Researcher: The target is the DUF4166 domain-containing protein from Marimonas, possibly just one domain of it. Its sequence: MSALNVFRDLLGPRYDDLPGAVQRFHEPAHDHYRGTAFSGGSDHALARLIRRVFGFPETGAELDVEIWLSQENGRDRWCRRFAARRFSSSFSAAPDGVLDERFPPFRFGFHLQAEGGRMHWVFRRWSLGPVPLPRFLGPRIETWETEAVDGGFEFYSHADFPLIGRLIHYHGVVHPVPPAEVRN
The 63-residue minibinder we start from: RSYILRTAVFLLLAAFLKNPGEAGELASELLKFLDDNDFDDDDDNDEIIAQFIEKISRILRRR

The predicted pose of the binder on its target:
């Protein structure tokens, strides 16, 4: 049965241990968030090419960030914008209790942990479509979510690849955006 | 379609493991190509995509 909140399904009772901003972000109450983030990564040409082609953020402080949340075909979908760059992925629960993130043509698997006031995404596996890829060639990832001092949804992520180094890292805070007819 | 470009860059990454200096120079050339053609991921331009794939293919054949 597809759940409305994949993150609640995977974490079970531990979901209720998460900070309120984290719980609200993964609930269907709001579908649009806005805020700011810092982003960076290696200046190596290949890292820059990957970021350009994948829509990952350029290096910058106080980048304008928007996130749109939706559900399609039993999957949660996140559309992200950092300044002029856009990238989207979708999520579902794998039968073995791993979060399945799809960022075509790649798939990434994460074990979710609620610990220390944060939700951590612990990297487990990756693939090119249905074809598993060796983990030692894959990214070294640190990803977590928490509640910022101002009550917003705070997120951090980085991915390092062998030989390339830091492909990307970003850290920011977003808040719900009211429906369009009530904004100016 | 964007997955085609991402797959092509993945193949360049594989080639990078053998000759990182050359891969970096070719990545710079490909970045310039994308900039010169005002590539935007939300507009599918089949000609630009095809030219990019051909450049990747040429690089891979030389290795």
């Amino acid at each position: 049965m597809s759940a409305l909140n994949v993150f609640r399904d995977l974490l079970g009772p531990r979901y209720d241990d998460l900070p309120g901003a984290v719980q609200r972000f993964h609930e269907p109450a709001h579908d649009h968030y806005r805020g700011t983030a810092f982003s960076g990564g290696s200046d190596h040409a290949l890292a820059r090419l990957i970021r350009r082609v994948f829509g990952f953020p350029e290096t910058g402080a106080e980048l304008d960030v928007e996130i749109w949340l939706s559900q399609e075909n039993g999957r949660d979908r996140w559309c992200r914008r950092f300044a002029a760059r856009r990238f989207s992925s979708s999520f579902s629960a794998a039968p073995d209790g791993v979060l399945d993130e799809r960022f075509p043509p790649f798939r990434f698997g994460f074990h979710l942990q609620a610990e220390g006031g944060r939700m951590h995404w612990v990297f487990r596996r990756w693939s090119l479509g249905p074809v598993p890829l060796p983990r030692f060639l894959g990214p070294r990832i640190e990803t977590w979510e928490t509640e910022a001092v101002d009550g917003g949804f705070e997120f951090y992520s980085h991915a390092d690849f062998p030989l390339i180094g830091r492909l990307i890292h970003y850290h920011g805070v977003v808040h719900p955006v009211p429906p369009a007819e009530v904004r100016n | 379609r964007s997955y085609i470009l991402r797959t092509a860059v993945f193949l360049l990454l594989a080639a990078f493991l053998k000759n990182p200096g050359e891969a970096g120079e070719l990545a710079s050339e490909l970045l310039k190509f994308l900039d010169d053609n005002d590539f935007d991921d939300d507009d599918d331009n089949d000609e630009i995509i095809a030219q990019f794939i051909e450049k990747i293919s040429r690089i891979l054949r030389r290795r």
Every structure and every binding outcome discussed here is computed; nothing has been measured. Round one is L5Y + F10M + L13Y, all in the binder's first helix. Assuming that variant were built, would it beat the starting design at binding the target?

Modeller: Most likely, yes; it is predicted to bind better, and it becomes the current lead. Leu13 packs on the target's Leu46 and Ile50. Tyr13 keeps Leu46, reaches Leu137, Phe161 and Ile164, and its side chain hydrogen-bonds to the backbone of Leu137 and Pro162. Position 10 trades Phe106, Leu128 and Leu133 for Phe106 and Trp126, while position 5 only grazes Val53 either way. Tyrosine probably suits this spot because it offers both a ring and a hydroxyl, but the three swaps come together, so none can claim the gain.

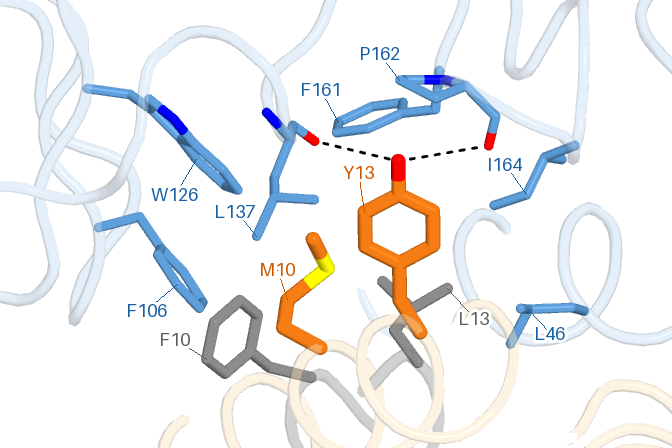
L13Y and F10M in close-up, with the old side chains gray, the new ones orange and the target's Leu46, Phe106, Trp126, Leu137, Phe161, Pro162 and Ile164 blue. These views use one predicted model apiece and draw its polar contacts as dashes; the text counts only contacts that most of the models share.

Researcher: Next is F39D, in a loop after helix 2. For binding to the target, is it an upgrade or a downgrade?

Modeller: Neither; it is predicted to be a sideways move, so the current lead stays. Phe39 only brushes the target's Arg52, and Asp39 has no lasting contact of its own. Its neighbour Asp38, however, now forms a salt bridge with Arg52. That new charge pairing may roughly offset what the phenylalanine gave.

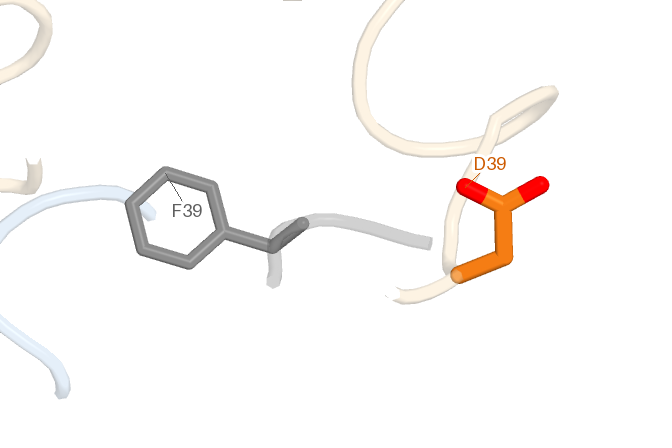
F39D in close-up, with the old binder laid onto the new pose and no target residue near enough to be drawn.

Researcher: Now L31N, in helix 2. True or false: this variant binds the target less tightly than the current lead does?

Modeller: True; it is predicted to bind far less tightly, and the lead is unchanged. Leu31 packs on the target's Arg48 and Leu49. With Asn31 the model no longer settles on a trustworthy placement, so there are no new contacts to read. A likely reason is that asparagine is too polar to replace leucine's greasy contact with Leu49.

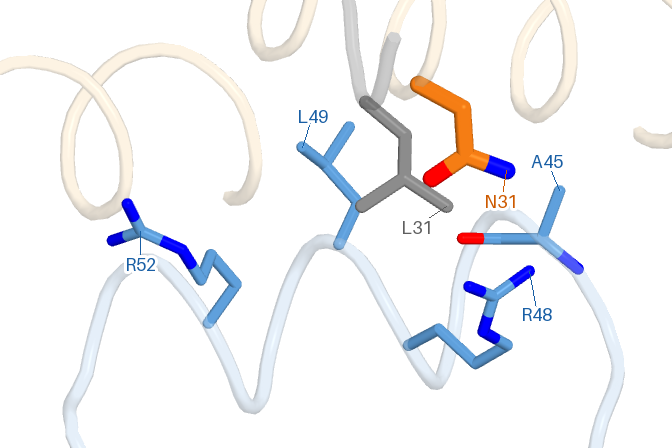
L31N laid onto the earlier design's pose, near the target's Ala45, Arg48, Leu49 and Arg52.

Researcher: Consider V9F + L17Y + L31Y: two swaps in helix 1, one in helix 2. Do they raise, lower or preserve binding to the target?

Modeller: They are predicted to lower it by a wide margin, so the lead holds. Before the swaps, Val9 packs on the target's Leu49, Ile50 and Val53, Leu17 on Leu137 and Leu163, and Leu31 on Arg48 and Leu49. Afterwards the binder's position can't be predicted reliably. All three new side chains are bulkier, and perhaps there isn't room for them, but the round can't say which one does the damage.

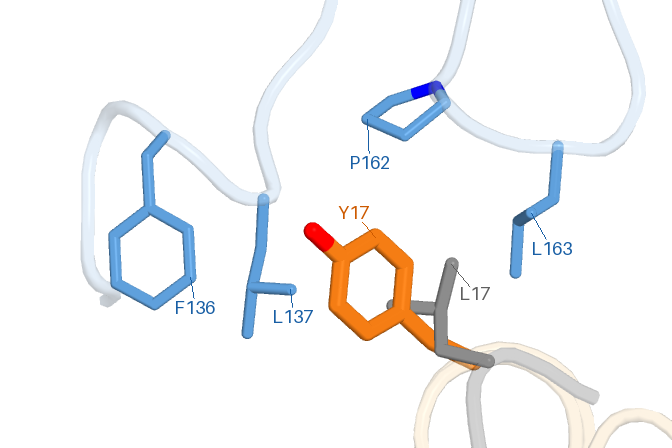
L17Y in close-up, beside the target's Phe136, Leu137, Pro162 and Leu163.

Researcher: S28A is a small one, also in helix 2. If it were built, would it beat the current lead?

Modeller: Most likely, yes; it is predicted to bind better and becomes the new lead. The contacts hardly explain why: Ser28 only skims the target's Ala45, and so does Ala28. Losing a polar hydroxyl beside a nonpolar residue may help, but that is a tentative reading.

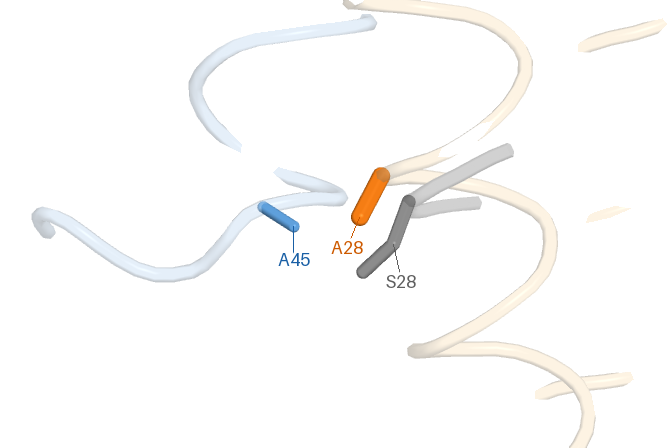
S28A in close-up, beside the target's Ala45.

Researcher: Building on that, V9T + D35P pairs a helix 1 swap with one in the loop after helix 2. Upgrade or downgrade?

Modeller: An upgrade, by prediction, and the pair is carried forward. Thr9 keeps all of Val9's packing, on the target's Leu49, Ile50 and Val53, plausibly because the two side chains are nearly the same size. At position 35, aspartate's salt bridge with Arg52 gives way to a hydrogen bond from proline's backbone to the same arginine. Elsewhere, Arg6's side chain gains a hydrogen bond to the backbone of Val53, Phe16 reaches Ile164 and Ala27 reaches Leu49. The two swaps can't be credited separately.

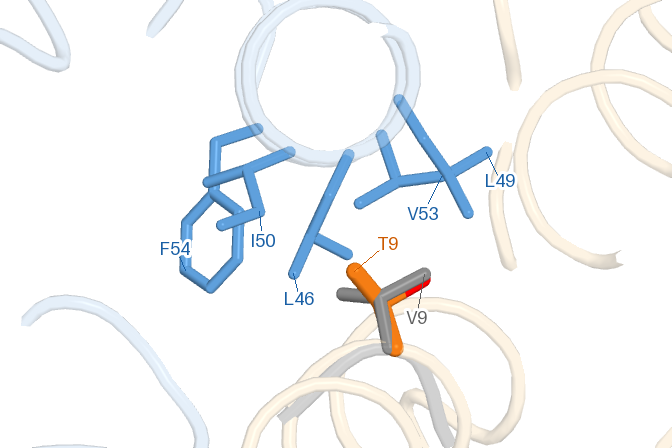
V9T in close-up, with the target's Leu46, Leu49, Ile50, Val53 and Phe54.

Researcher: Then R1M + F16V, at the front end of the chain and in helix 1. True or false: it binds less tightly than the current lead?

Modeller: True, and the predicted drop is large, so the lead stays. Met1 picks up packing on the target's Val53, where Arg1 has no steady contact. Phe16 packs on His44, Leu46, Leu163 and Ile164, whereas Val16 keeps only Leu46 and Leu163. Arg6 also loses its bond to Val53's backbone. The smaller valine probably leaves part of the surface uncovered, though R1M could contribute too.

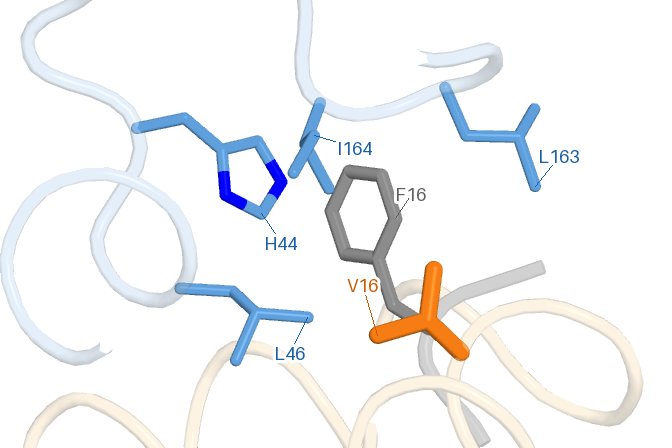
F16V in close-up, with the target's His44, Leu46, Leu163 and Ile164.

Researcher: Consider L12G + Y13F + D36P, two in helix 1 and one in the loop. Raise, lower or preserve?

Modeller: Lower, and by a lot, according to the predictions; the lead is untouched. In the lead, Leu12 packs on the target's Leu46, Tyr13 makes its ring contacts and its two hydrogen bonds, and Asp36 holds a salt bridge with Arg52 plus a backbone hydrogen bond to Arg85. The variant has no dependable placement. Each swap removes something: leucine's bulk, tyrosine's hydroxyl, aspartate's charge. Which loss matters most can't be told.

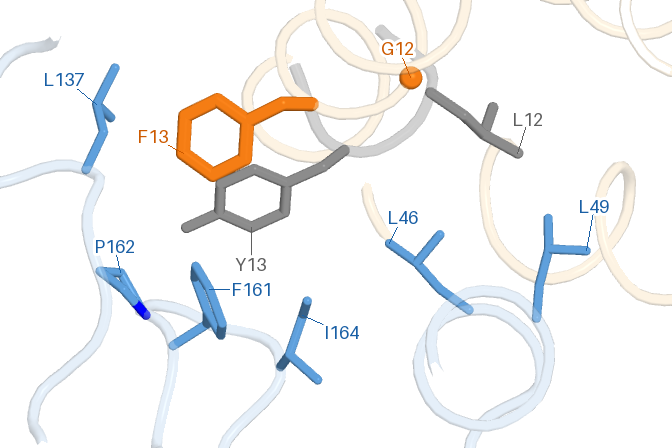
Y13F and L12G laid onto the earlier design's pose, near the target's Leu46, Leu49, Leu137, Phe161, Pro162 and Ile164.

Researcher: I59V sits in helix 3. Would that variant, if built, beat the current lead?

Modeller: Probably not; it is predicted to fall far short, and the lead stands. Neither Ile59 nor Val59 has a steady contact with the target, so the change shows up elsewhere. Leu31 and Leu34 stop packing on the target's Arg52, and Leu34's backbone hydrogen bond to it goes too, while Phe39 moves onto that arginine. The smaller side chain may disturb the binder's own packing, but the contacts don't establish that.

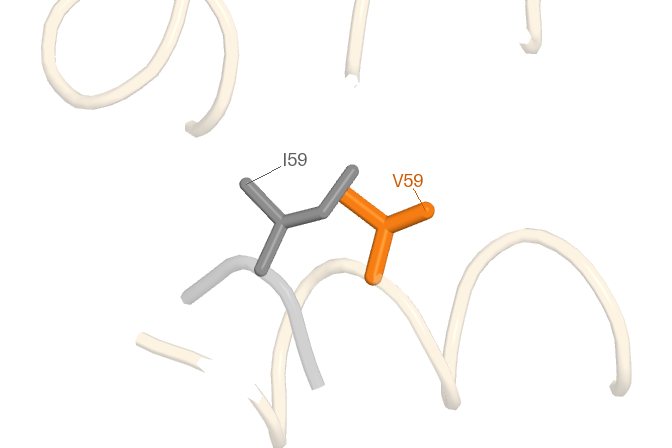
I59V in close-up, with no target residue near enough to be drawn.

Researcher: R1M returns, this time with L34V in the loop after helix 2. Upgrade or downgrade?

Modeller: A downgrade, and a large one in the predictions, so nothing carries forward. Locally it looks harmless: Met1 packs on the target's Val53, and Val34 keeps Leu34's packing and backbone hydrogen bond to Arg52 while adding Leu49. But Tyr3 loses Pro105, and Arg6 loses Phe103 and its bond to Val53's backbone. The binder's Asp36 also ends up near the target's Glu58, and repulsion between those like charges may be part of the cost.

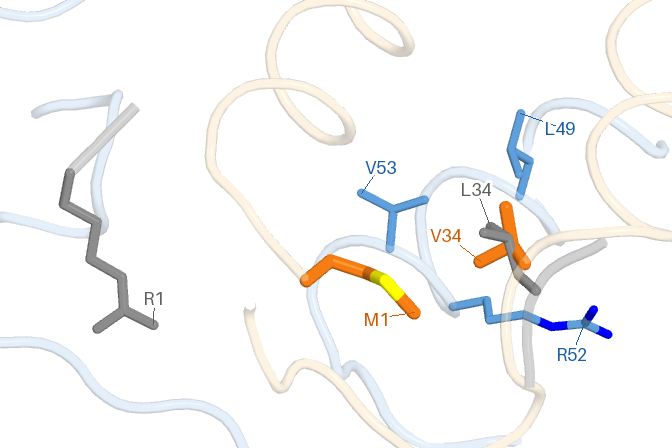
L34V and R1M in close-up, with the target's Leu49, Arg52 and Val53.

Researcher: Y5L puts the original leucine back at position 5. True or false: it binds less tightly than the current lead?

Modeller: True; the predicted loss is large, and Tyr5 stays. The position's own contact doesn't explain it, since tyrosine and leucine both pack on the target's Val53. The losses lie elsewhere: Arg6's bond to Val53's backbone, Phe16's contact with Ile164 and Asn37's with Ala84. This single swap does show that the model favors tyrosine here in the lead's setting.

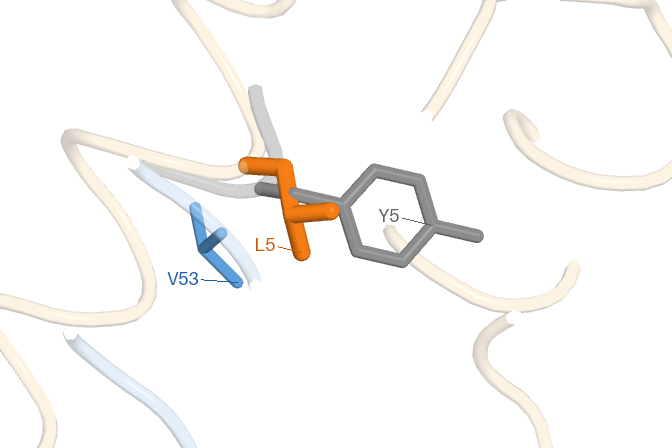
Y5L in close-up, beside the target's Val53.

Researcher: Consider M10I + P35E, in helix 1 and the loop. What happens to binding?

Modeller: It is predicted to fall sharply, so the lead remains. Met10 packs on the target's Phe106, Trp126 and Phe161; Ile10 keeps Phe106, turns to Phe54 and loses the other two. Glu35 has no steady contact, where Pro35's backbone bonds to Arg52. Tyr13's bond to Leu137's backbone also goes. Isoleucine is shorter than methionine, which may be why it misses Trp126 and Phe161, but the pair leaves the blame shared.

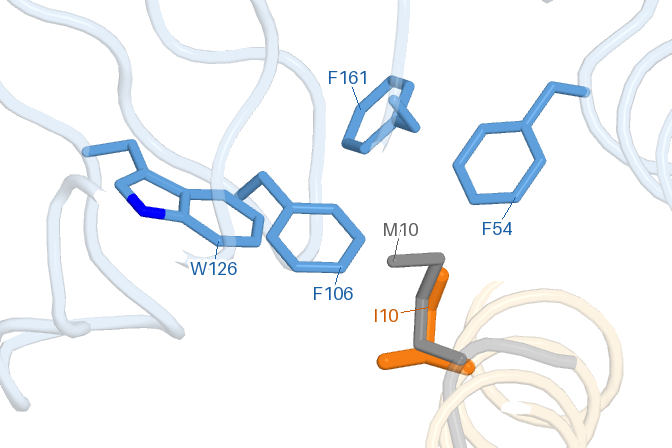
M10I, from the round that pairs it with P35E, with the target's Phe54, Phe106, Trp126 and Phe161.

Researcher: Y13A is alone this time. If built, would it beat the current lead?

Modeller: Probably not; it is expected to bind far worse, and the lead is kept. Tyr13 packs on the target's Leu46, Phe161 and Ile164 and hydrogen-bonds to the backbone of Leu137 and Pro162. Ala13 manages only a light touch on Leu46. Tyr3 also comes off Pro104 and Pro105. Alanine has neither the ring nor the hydroxyl, which is probably reason enough.

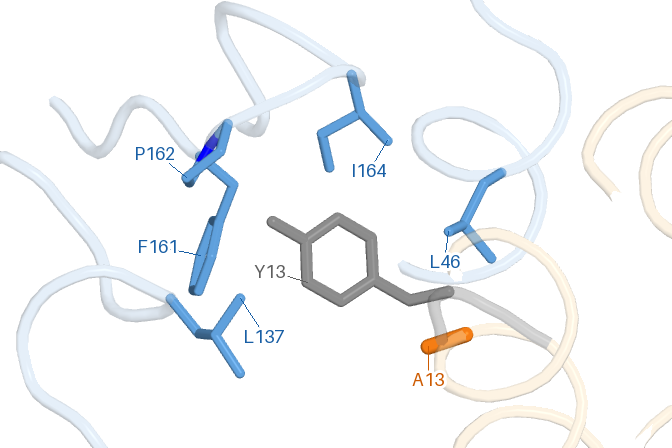
Y13A in close-up, with the target's Leu46, Leu137, Phe161, Pro162 and Ile164.

Researcher: And M10I without the change at position 35: upgrade or downgrade?

Modeller: A downgrade, by prediction, though not as severe as the paired version; Met10 stays in the lead. Ile10 packs on the target's Phe54, Pro105 and Phe106 but again misses Trp126 and Phe161. Tyr3 loses both prolines, and Arg6 its bond to Val53's backbone. The shorter side chain remains the likeliest reason.

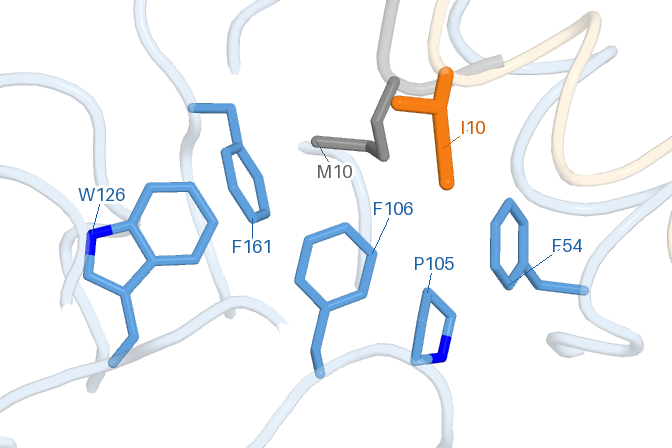
M10I as a single swap, with the target's Phe54, Pro105, Phe106, Trp126 and Phe161.

Researcher: R6S + A28M + P35Q touches helix 1, helix 2 and the loop. True or false: it binds less tightly than the current lead?

Modeller: True, much less tightly in the predictions, and the lead doesn't move. Arg6 packs on the target's Val53, Phe54, Phe103 and Pro105, and its side chain bonds to the backbone of Val53 and Pro104. Ala28 skims Ala45, and Pro35's backbone bonds to Arg52. The variant gives no pose worth reading. Serine is far too short to replace arginine's reach, a plausible cause, but the other two swaps aren't cleared.

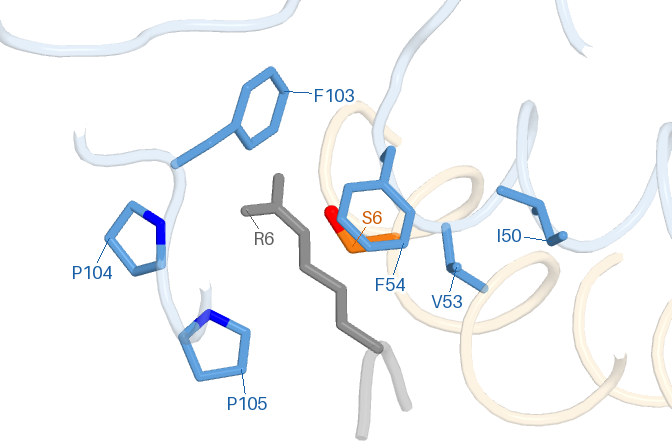
R6S laid onto the earlier design's pose, near the target's Ile50, Val53, Phe54, Phe103, Pro104 and Pro105.

Researcher: Consider L26I + L34V, in helix 2 and the loop after it. Raise, lower or preserve?

Modeller: Lower, again by a large predicted margin, so the lead holds. Position 26 has no steady target contact before or after. Val34 keeps its hold on the target's Arg52 and adds Leu49, Leu31's backbone bonds to Arg52, and Asp36 forms a salt bridge with Arg85. Against that, Tyr3 loses Pro105, Arg6 its bond to Val53's backbone, and Ala27 Leu49. This tally doesn't clearly explain so large a drop.

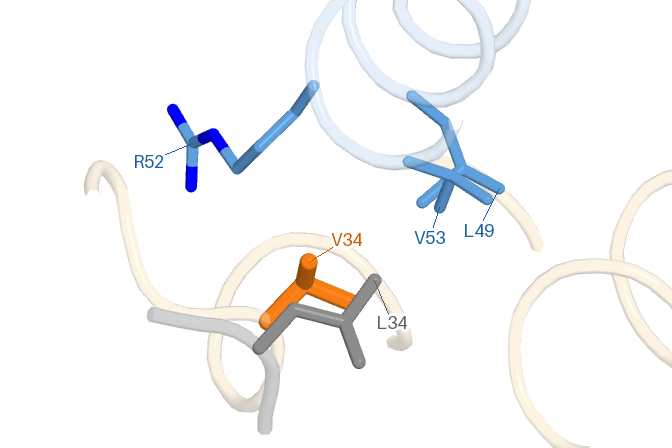
L34V in close-up, with the target's Leu49, Arg52 and Val53.

Researcher: What about R1M by itself? Would it beat the current lead?

Modeller: Probably not; it is predicted to bind less well, though the drop is not among the large ones. Neither Arg1 nor Met1 has a steady contact here, and the one listed loss is Leu31's packing on the target's Arg52. The contacts offer no real explanation.

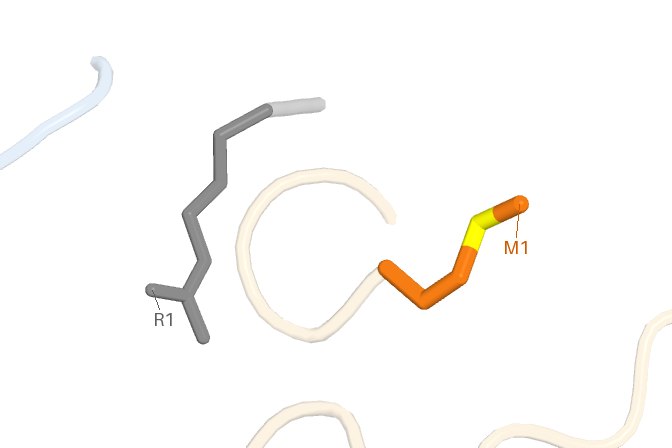
R1M in close-up, with the old binder laid onto the new pose and no target residue near enough to be drawn.

Researcher: So which design finishes on top?

Modeller: The one set by V9T + D35P, which also carries L5Y, F10M, L13Y and S28A. It is predicted to bind far better than the starting design, with a confidently modelled interface. Its sequence: RSYIYRTATMLLYAAFLKNPGEAGELAAELLKFLPDNDFDDDDDNDEIIAQFIEKISRILRRR

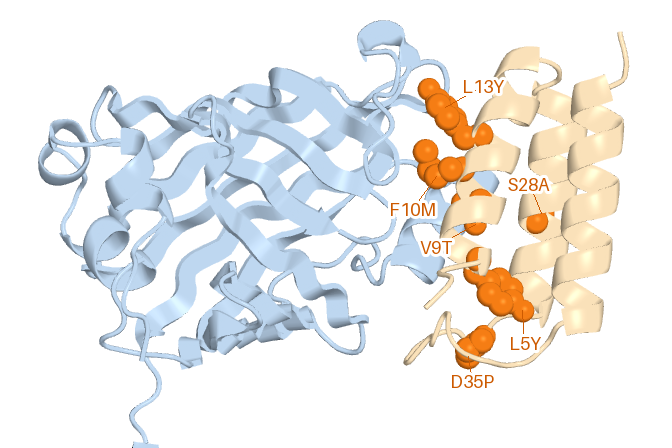
The whole final complex, with the target pale blue, the binder pale orange and the side chains that differ from the start shown as orange spheres.

Researcher: What does this target want from a binder, then?

Modeller: The predictions favor a mostly greasy helix 1 with a few well-placed polar groups. Position 13 is the clearest case: it wants tyrosine, which covers Leu46, Phe161 and Ile164 and bonds to the backbone of Leu137 and Pro162. Alanine alone costs a great deal, and phenylalanine fails in company. Position 10 wants a long, flexible, nonpolar chain such as methionine to meet Phe106, Trp126 and Phe161, rather than isoleucine. Position 5 favors tyrosine over leucine, for reasons the contacts don't show.

Position 9 accepts a small side chain, valine or threonine, against Leu49, Ile50 and Val53. Arginine at 6 and phenylalanine at 16 look valuable for their many contacts, but their replacements were only tried alongside other swaps.

On helix 2, keep leucine at 31 against Arg48, Leu49 and Arg52; asparagine alone is badly predicted. Alanine at 28 is favored over serine. In the loop that follows, Leu34, Pro35 and Asp36 all engage Arg52. Both combinations with valine at 34 do poorly, as do those with glutamate or glutamine at 35, but none of these was isolated.

The things to avoid are polar groups in place of greasy contacts, shortened side chains where reach matters, and the assumption that a residue off the interface is free to change: I59V and R1M both lose ground without a steady contact of their own.